# Side-chain swaps in a nanobody against endoribonuclease L-PSP

Target, endoribonuclease L-PSP from Burkholderiaceae: MIKRINPNARASQAVRYGDNFVTGGVVAEDMSEDIVGQTKQVLKVVDDLLADADLTKNNLTRIQIWLSDIANFEGMNSVYDKWVDGSEKPVRATVESKLAHPGYLIEIQAFAYTG

Starting nanobody: QVQLQESGGGLVQAGGSLTLSCAVSGLTFSRFSYGWFRQAPGKEREFVAAILRFRRRTYYTDSVKGRFTISRDNAKNTVFLQMNSLKPEDTAVYYCAAVFVFRGLEFYPEEEYNYWGQGTQVTVSS

The predicted pose of the binder on its target:
């Protein structure tokens, strides 16, 4: 069974299929903020999507991170490390890539398992 | 079921004021951002105003800046659009819409919004 969370005309914000959960690519609403501010916005949305699925960070299996500039790696980690502190740690990959809008500094896709 | 219900529309004289309300149910109100759109007869629906959940930042299309104010009341699960100094050009059906997370500050395309209201008519007479 597939459950779609907050779909719009183009995509769902997250999908639950069986015991698996995946978010769409999450970016910051307020692109005027620096890497720290954008990472906080993105991780808050991940938290909200997990909660809407009755999940927590302890259900995370995989985090994919795209940065528009890899020089932002330490700034992103300064937020991310606090965010995962005290939780089970997912696998993580972080790469540099051009994103869909020049104002995005970070995009995250999160994967979780319930079972 | 998510429902957005606009109210407060009607007939008003040019120069007058009107407050639109959008009552929201079936979702966690504080986790969404909201926008108002309008559609005049024979025209495409256009963005009017938005209010983000993050820092409650607001954005307005140029033609309404200084005249319209969007606000949200989390305790009442309601979004408001205060419209002052109304002009005949403001005549349209006004729609409230909810979005879980806006993507980008430079555009508020309809395709990003997750949920829509039914619309309320605003008519501004000369």
């Amino acid at each position: 069974m597939i459950k779609r969370i907050n779909p719009n005309a183009r995509a769902s914000q997250a999908v639950r299929y069986g015991d698996n959960f995946v978010t769409g690519g999450v970016v910051a609403e307020d692109m005027s903020e620096d890497i720290v501010g954008q990472t906080k916005q993105v991780l808050k949305v991940v938290d909200d999507l997990l909660a809407d699925a009755d999940l927590t960070k302890n259900n995370l299996t995989r985090i994919q991170i795209w940065l528009s500039d890899i020089a932002n790696f330490e700034g992103m980690n300064s937020v991310y490390d606090k965010w995962v502190d005290g939780s089970e740690k997912p696998v993580r990959a972080t790469v540099e890539s051009k994103l869909a809008h020049p104002g995005y500094l970070i995009e995250i896709q999160a994967f979780a398992y319930t079972g | 079921q998510v429902q957005l219900q606009e109210s407060g529309g009607g007939l008003v004289q040019a120069g007058g004021s009107l407050t639109l309300s959008c009552a929201v149910s079936g979702l966690t109100f504080s986790r969404f951002s909201y926008g108002w759109f309008r559609q005049a007869p024979g025209k495409e629906r256009e963005f009017v105003a938005a209010i983000l959940r993050f820092r409650r930042r607001t954005y307005y299309t140029d033609s309404v800046k200084g005249r319209f104010t969007i606000s949200r009341d989390n305790a009442k699960n309601t979004v408001f659009l205060q419209m002052n100094s109304l002009k005949p050009e403001d005549t349209a059906v006004y729609y409230c819409a909810a979005v879980f997370v806006f993507r980008g500050l430079e555009f508020y395309p309809e395709e990003e919004y997750n949920y829509w209201g039914q619309g309320t008519q605003v008519t501004v007479s000369s």

The site is rich in acidic residues. The target's E29–E33 stretch meets all three nanobody CDRs, a target helix presents V45 and L49 beside D48 and D52, and the target's N6–R10 loop meets the end of CDR3. Numbering is sequential along each chain, without an antibody scheme.

All structures and changes in binding described here are predictions, not measurements. Each trial is compared with the baseline, the best design so far.

## Trial 1: L52S, R55K, F102L, L105D

In CDR2, L52 rests against target E29 and R55 pairs with target E33. In CDR3, F102 contacts target E29, and L105 lies against target D30 and M31. What does swapping all four do?

Result: Predicted binding is about the same, and the baseline stays. S52 hydrogen-bonds to target E29, as does binder G104's backbone, while D105 turns to target H101. K55 and L102 preserve the old contacts, which may explain the tolerance.

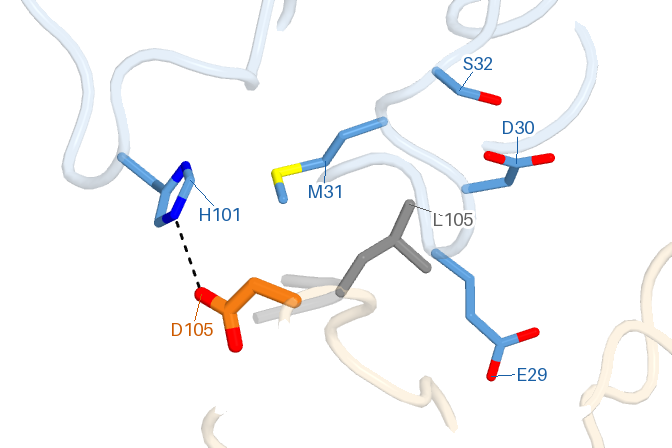
L105D near target E29–S32 and H101, with the old side chain gray, the new one orange and target residues blue. Throughout, dashed lines are the polar contacts of just the one model drawn; the text counts only contacts that most of the models share.

## Trial 2: S33I, N114D

S33 in CDR1 hydrogen-bonds to target E29, and N114 in CDR3 to the backbone of target N6 and P7. How do isoleucine and aspartate fare?

Result: The calculation strongly disfavors the pair and yields no reliable placement. Neither new side chain normally donates a hydrogen bond, a plausible cause, though their effects cannot be separated.

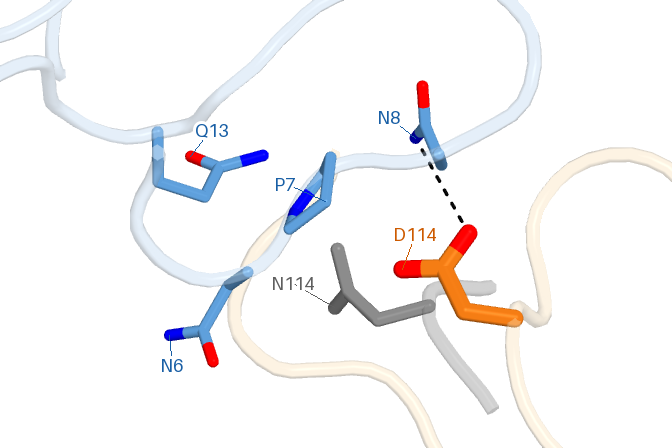
N114D beside target N6, P7, N8 and Q13.

## Trial 3: F32L, L52K, F54Q, N114V

F32 in CDR1 and N114 both touch target N6. L52 meets target E29, while F54 in CDR2 spans target E29, Q41, K44 and V45. What follows from replacing them?

Result: By the model, this variant is far less likely to bind, and its position is uncertain. Losing the F54 ring or the N114 amide could be responsible, but neither is tested alone.

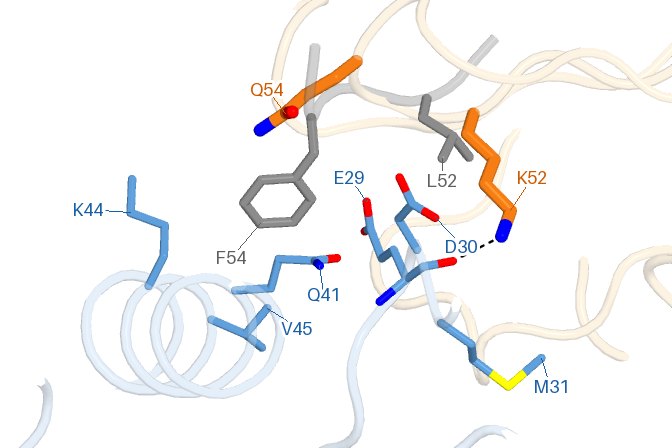
F54Q and L52K with target E29–M31, Q41, K44 and V45.

## Trial 4: F100W, G104K

In CDR3, F100 sits among target N6, Q13, V45, D48 and L49, while G104 grazes target A28, E29, M31 and Y104. What happens when both grow?

Result: The variant is predicted to bind more weakly. With no dependable structure, crowding by tryptophan or lost glycine flexibility can only be guesses.

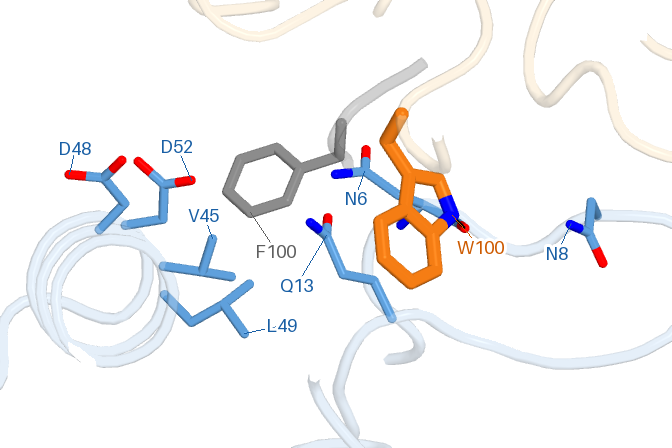
F100W among target N6, Q13, V45, D48, L49 and D52.

## Trial 5: L105D

L105 lies against target D30 and M31. What does aspartate do on its own?

Result: The swap makes little difference in silico and is not kept. D105 hydrogen-bonds to target H101, perhaps offsetting the lost packing.

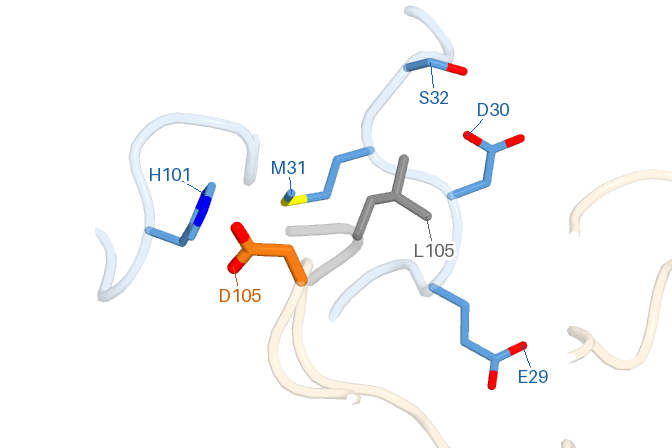
L105D with target E29–S32 and H101.

## Trial 6: S33N, F100K

S33 bonds to target E29, and F100 covers the target helix around V45 and L49. How do an amide and a positive charge compare?

Result: The pair underperforms by a wide margin in silico, with no trustworthy binding arrangement. Lysine probably suits the hydrophobic patch poorly despite the nearby acids, and asparagine may not fit where serine does.

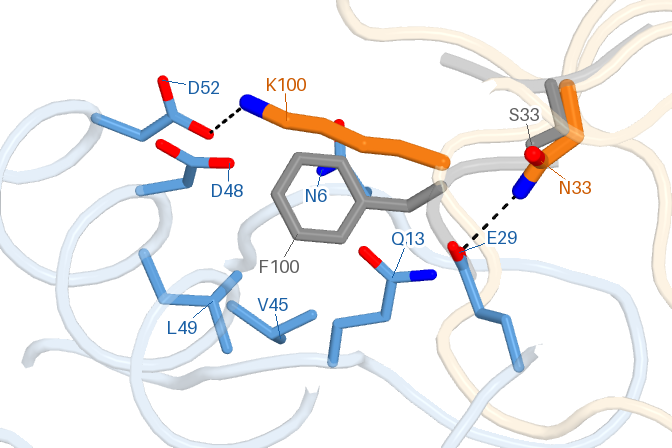
F100K and S33N with target Q13, E29, V45, D48, L49 and D52.

## Trial 7: F32Y, L52I, F102W, N114D

F32 and N114 contact target N6, while L52 and F102 contact target E29. What if each becomes a close chemical relative?

Result: The calculation disfavors the set and leaves its contacts unresolved. N114D also appears in the loss of trial 2, making it a suspect, though the bulk of W102 could matter too.

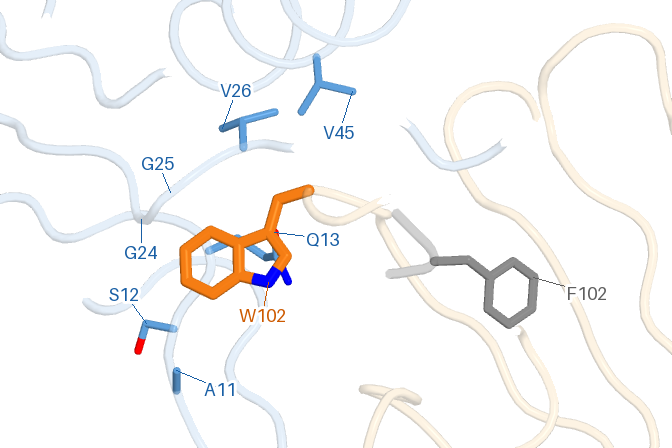
F102W, laid onto the earlier design's pose, near target A11–Q13, G24–V26 and V45.

## Trial 8: R31H

R31 in CDR1 forms salt bridges with D48 and D52 on the target helix. What does histidine do here?

Result: The variant is predicted to bind more tightly and becomes the baseline. H31 hydrogen-bonds to both aspartates. Binder T28 gains a hydrogen bond to target D52, and binder E111 a backbone bond to target A9, while F100 leaves target N6. The compact ring may let CDR1 settle against the helix, outweighing the lost salt bridges.

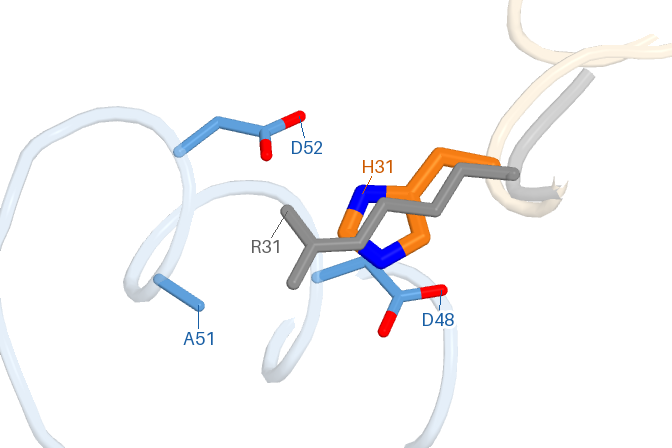
R31H beside target D48, A51 and D52.

## Trial 9: V101Y, E111I

In CDR3, V101 touches target E29 and V45, and E111 rests on target A9, bonding backbone to backbone. How do tyrosine and isoleucine perform?

Result: The model rates the variant level with the baseline, which stands. Y101 adds packing against target V26 and V27 and bonds to the latter's backbone. I111 reaches target R10, and its backbone bond shifts to target N8. These contacts do not explain the lack of gain.

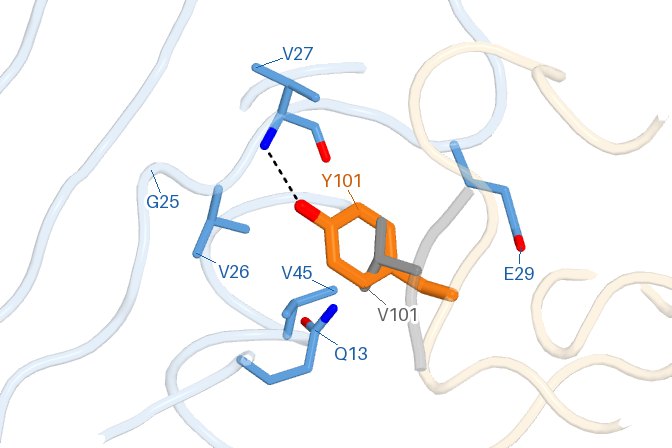
V101Y with target Q13, G25–V27, E29 and V45.

## Trial 10: Y113I

Y113 in CDR3 only brushes target N8. Does removing its ring matter?

Result: Computed binding hardly moves, and the swap is dropped. I113 remains peripheral, which probably explains the tolerance. Elsewhere, binder R53 gains a salt bridge to target E29, while binder R103 lets go of target G25, V27 and E107.

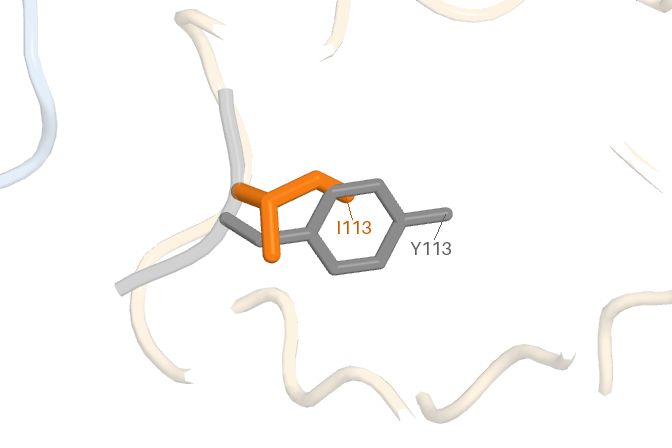
Y113I, with no target residue close enough to be drawn.

## Trial 11: L52F, R53H, R103P, N114D

L52 touches target E29, and neighboring R53 pairs with target D48 while sitting near the like charge of target K44. R103 in CDR3 engages target G25, V27, Y104 and E107, and N114 bonds to target N6 and P7. What is the combined effect?

Result: This design is predicted to bind far more weakly. F52 lies against target E29 and D30, and H53 bonds to target E29, but both arginine salt bridges vanish. P103 makes only glancing contact, and D114 trades its hydrogen bonds for packing against target N8. The accumulated polar losses are a likely cause.

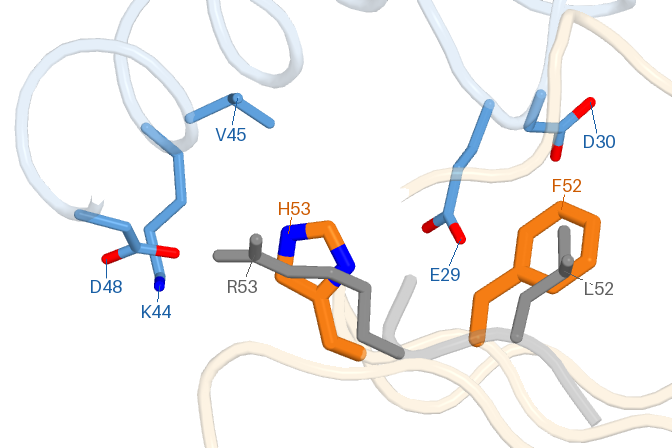
R53H and L52F with target E29, D30, K44, V45 and D48.

## Trial 12: R57K, F100Y

R57 in CDR2 forms a salt bridge with target D30, and F100 nestles against target Q13, V45, D48 and L49. What do lysine and an added hydroxyl change?

Result: The pair outperforms the baseline in silico and is carried forward with R31H. K57 keeps the salt bridge and hydrogen-bonds to target S32. Y100 retains most of the ring's packing while bonding to target D52 and the backbone of target D48 and L49. Adding polar bonds while preserving packing and charge probably helps, though neither swap can take sole credit.

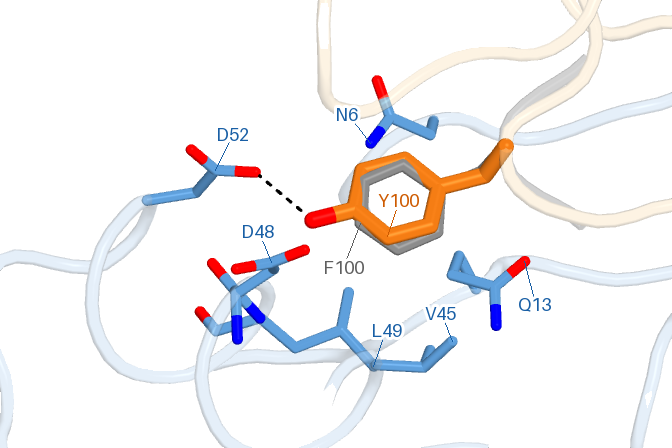
F100Y among target N6, Q13, V45, D48, L49 and D52.

## Trial 13: V101L, L105P

In this baseline, V101 touches target E29, and L105 just reaches target M31. How do leucine and proline compare?

Result: The variant is about as likely to bind, by the model, so the baseline holds. L101 adds target V26, P105 leans on target H101, and binder E111 reaches target R10. The extra packing may be too modest to register.

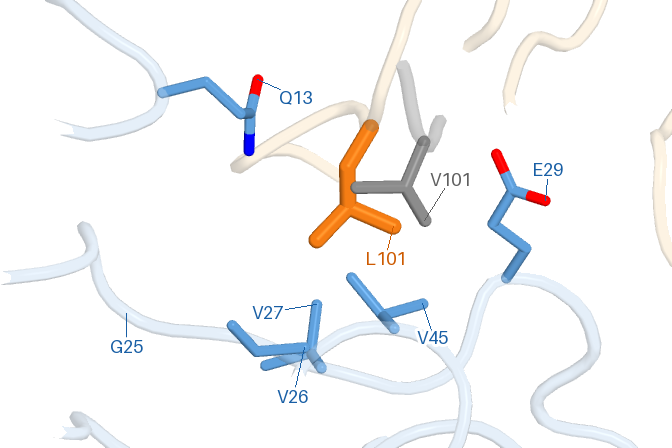
V101L with target Q13, G25–V27, E29 and V45.

## Trial 14: G104A, E112Q

Binder G104 bonds through its backbone to target Y104. E112, also in CDR3, has a backbone bond to target N8 and a salt bridge to target R10. What comes of adding a methyl and removing a charge?

Result: The calculation shows no clear preference, and neither swap is kept. Both backbone bonds survive, A104 touches target H101, and the salt bridge disappears. That bridge may contribute little, or the new packing may compensate.

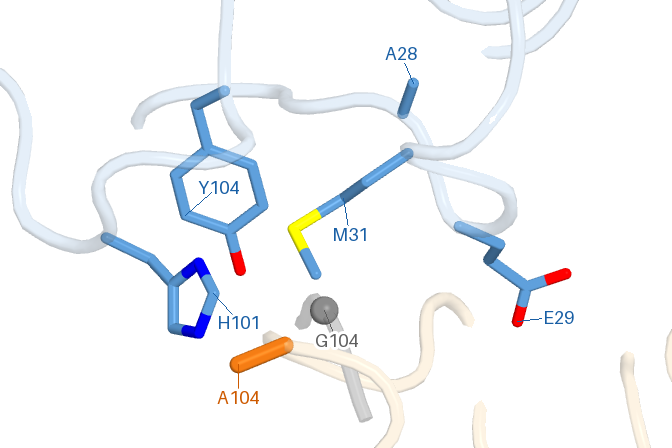
G104A near target A28, E29, M31, H101 and Y104.

## Trial 15: L52S, F102L

L52 and F102 both lie against target E29, which also bonds to the F102 backbone. What happens when both side chains shrink?

Result: Predicted binding is essentially unchanged, leaving the baseline in place. As in trial 1, S52 replaces packing with a hydrogen bond to target E29, and L102 keeps the old contacts. The ring appears dispensable.

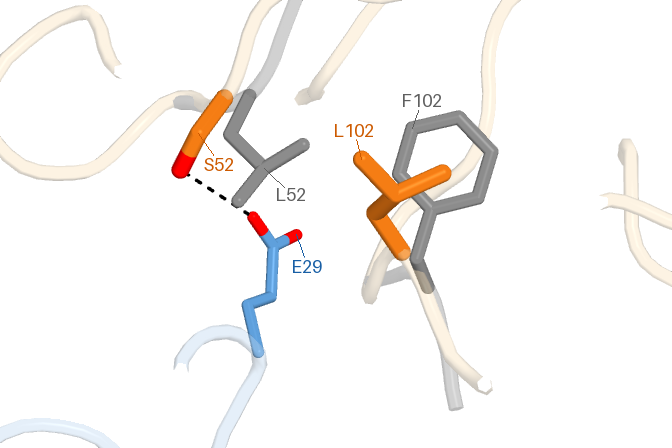
F102L and L52S around target E29.

## Trial 16: L52S, V101L, F102L, L105P

L52, V101 and F102 all contact target E29, while L105 skims target M31. What do the swaps of trials 13 and 15 do together?

Result: The combination is favored by the calculation and becomes the baseline. S52 and the L102 backbone bond to target E29, L101 spreads across target V26, V27 and E29, and P105 rests on target M31. Since neither pair helps alone, smaller residues at 52 and 102 may give the altered CDR3 room to settle. No single swap is isolated as the cause.

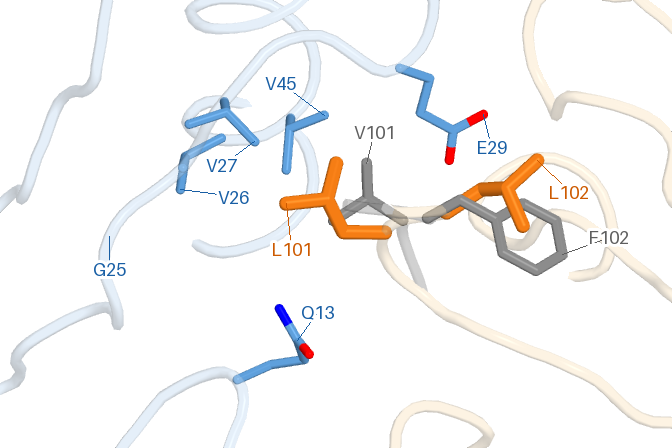
V101L and F102L with target Q13, G25–V27, E29 and V45.

## The resulting design

The best design overall: QVQLQESGGGLVQAGGSLTLSCAVSGLTFSHFSYGWFRQAPGKEREFVAAISRFRRKTYYTDSVKGRFTISRDNAKNTVFLQMNSLKPEDTAVYYCAAVYLLRGPEFYPEEEYNYWGQGTQVTVSS

It carries R31H, L52S, R57K, F100Y, V101L, F102L and L105P. It is predicted to bind far more tightly than the start, with a confidently modelled interface.

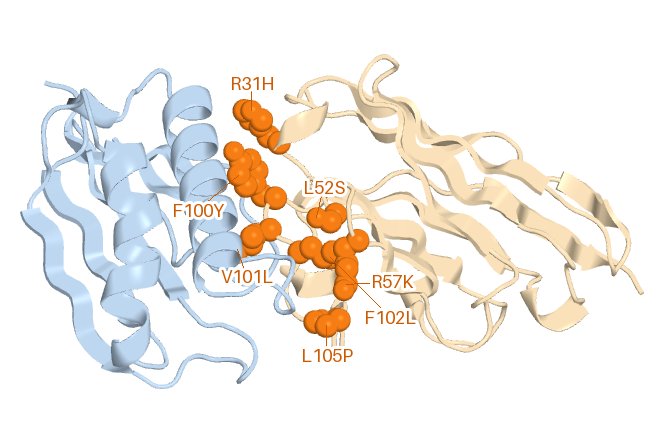
The whole final complex, with the target pale blue, the binder pale orange and side chains that differ from the start as orange spheres.

## What this target wants from a binder

At the target helix, the predictions favor hydrogen-bonding rings. Histidine at binder position 31, facing target D48 and D52, is the only gain traced to a single swap. Tyrosine at 100, favored together with K57, covers target V45 and L49 while reaching target D52. Binder F54 and R53 supply further packing and a salt bridge.

Around target E29, the favored arrangement has small hydroxyl side chains at binder positions 33 and 52, leucines at 101 and 102, and proline at 105, with lysine at 57 pairing with target D30. Swaps that look neutral separately can help here in combination.

At the target's N6–R10 loop, the predictions favor keeping binder N114, whose amide can donate to the target backbone. Side chains at binder positions 111–113 appear more forgiving.

Every variant that replaces S33 or N114, or puts lysine or tryptophan at 100, is disfavored, as are those replacing F54 or the R53 and R103 pair. All of these swaps come with others, so they are changes to avoid provisionally, with their individual costs unknown.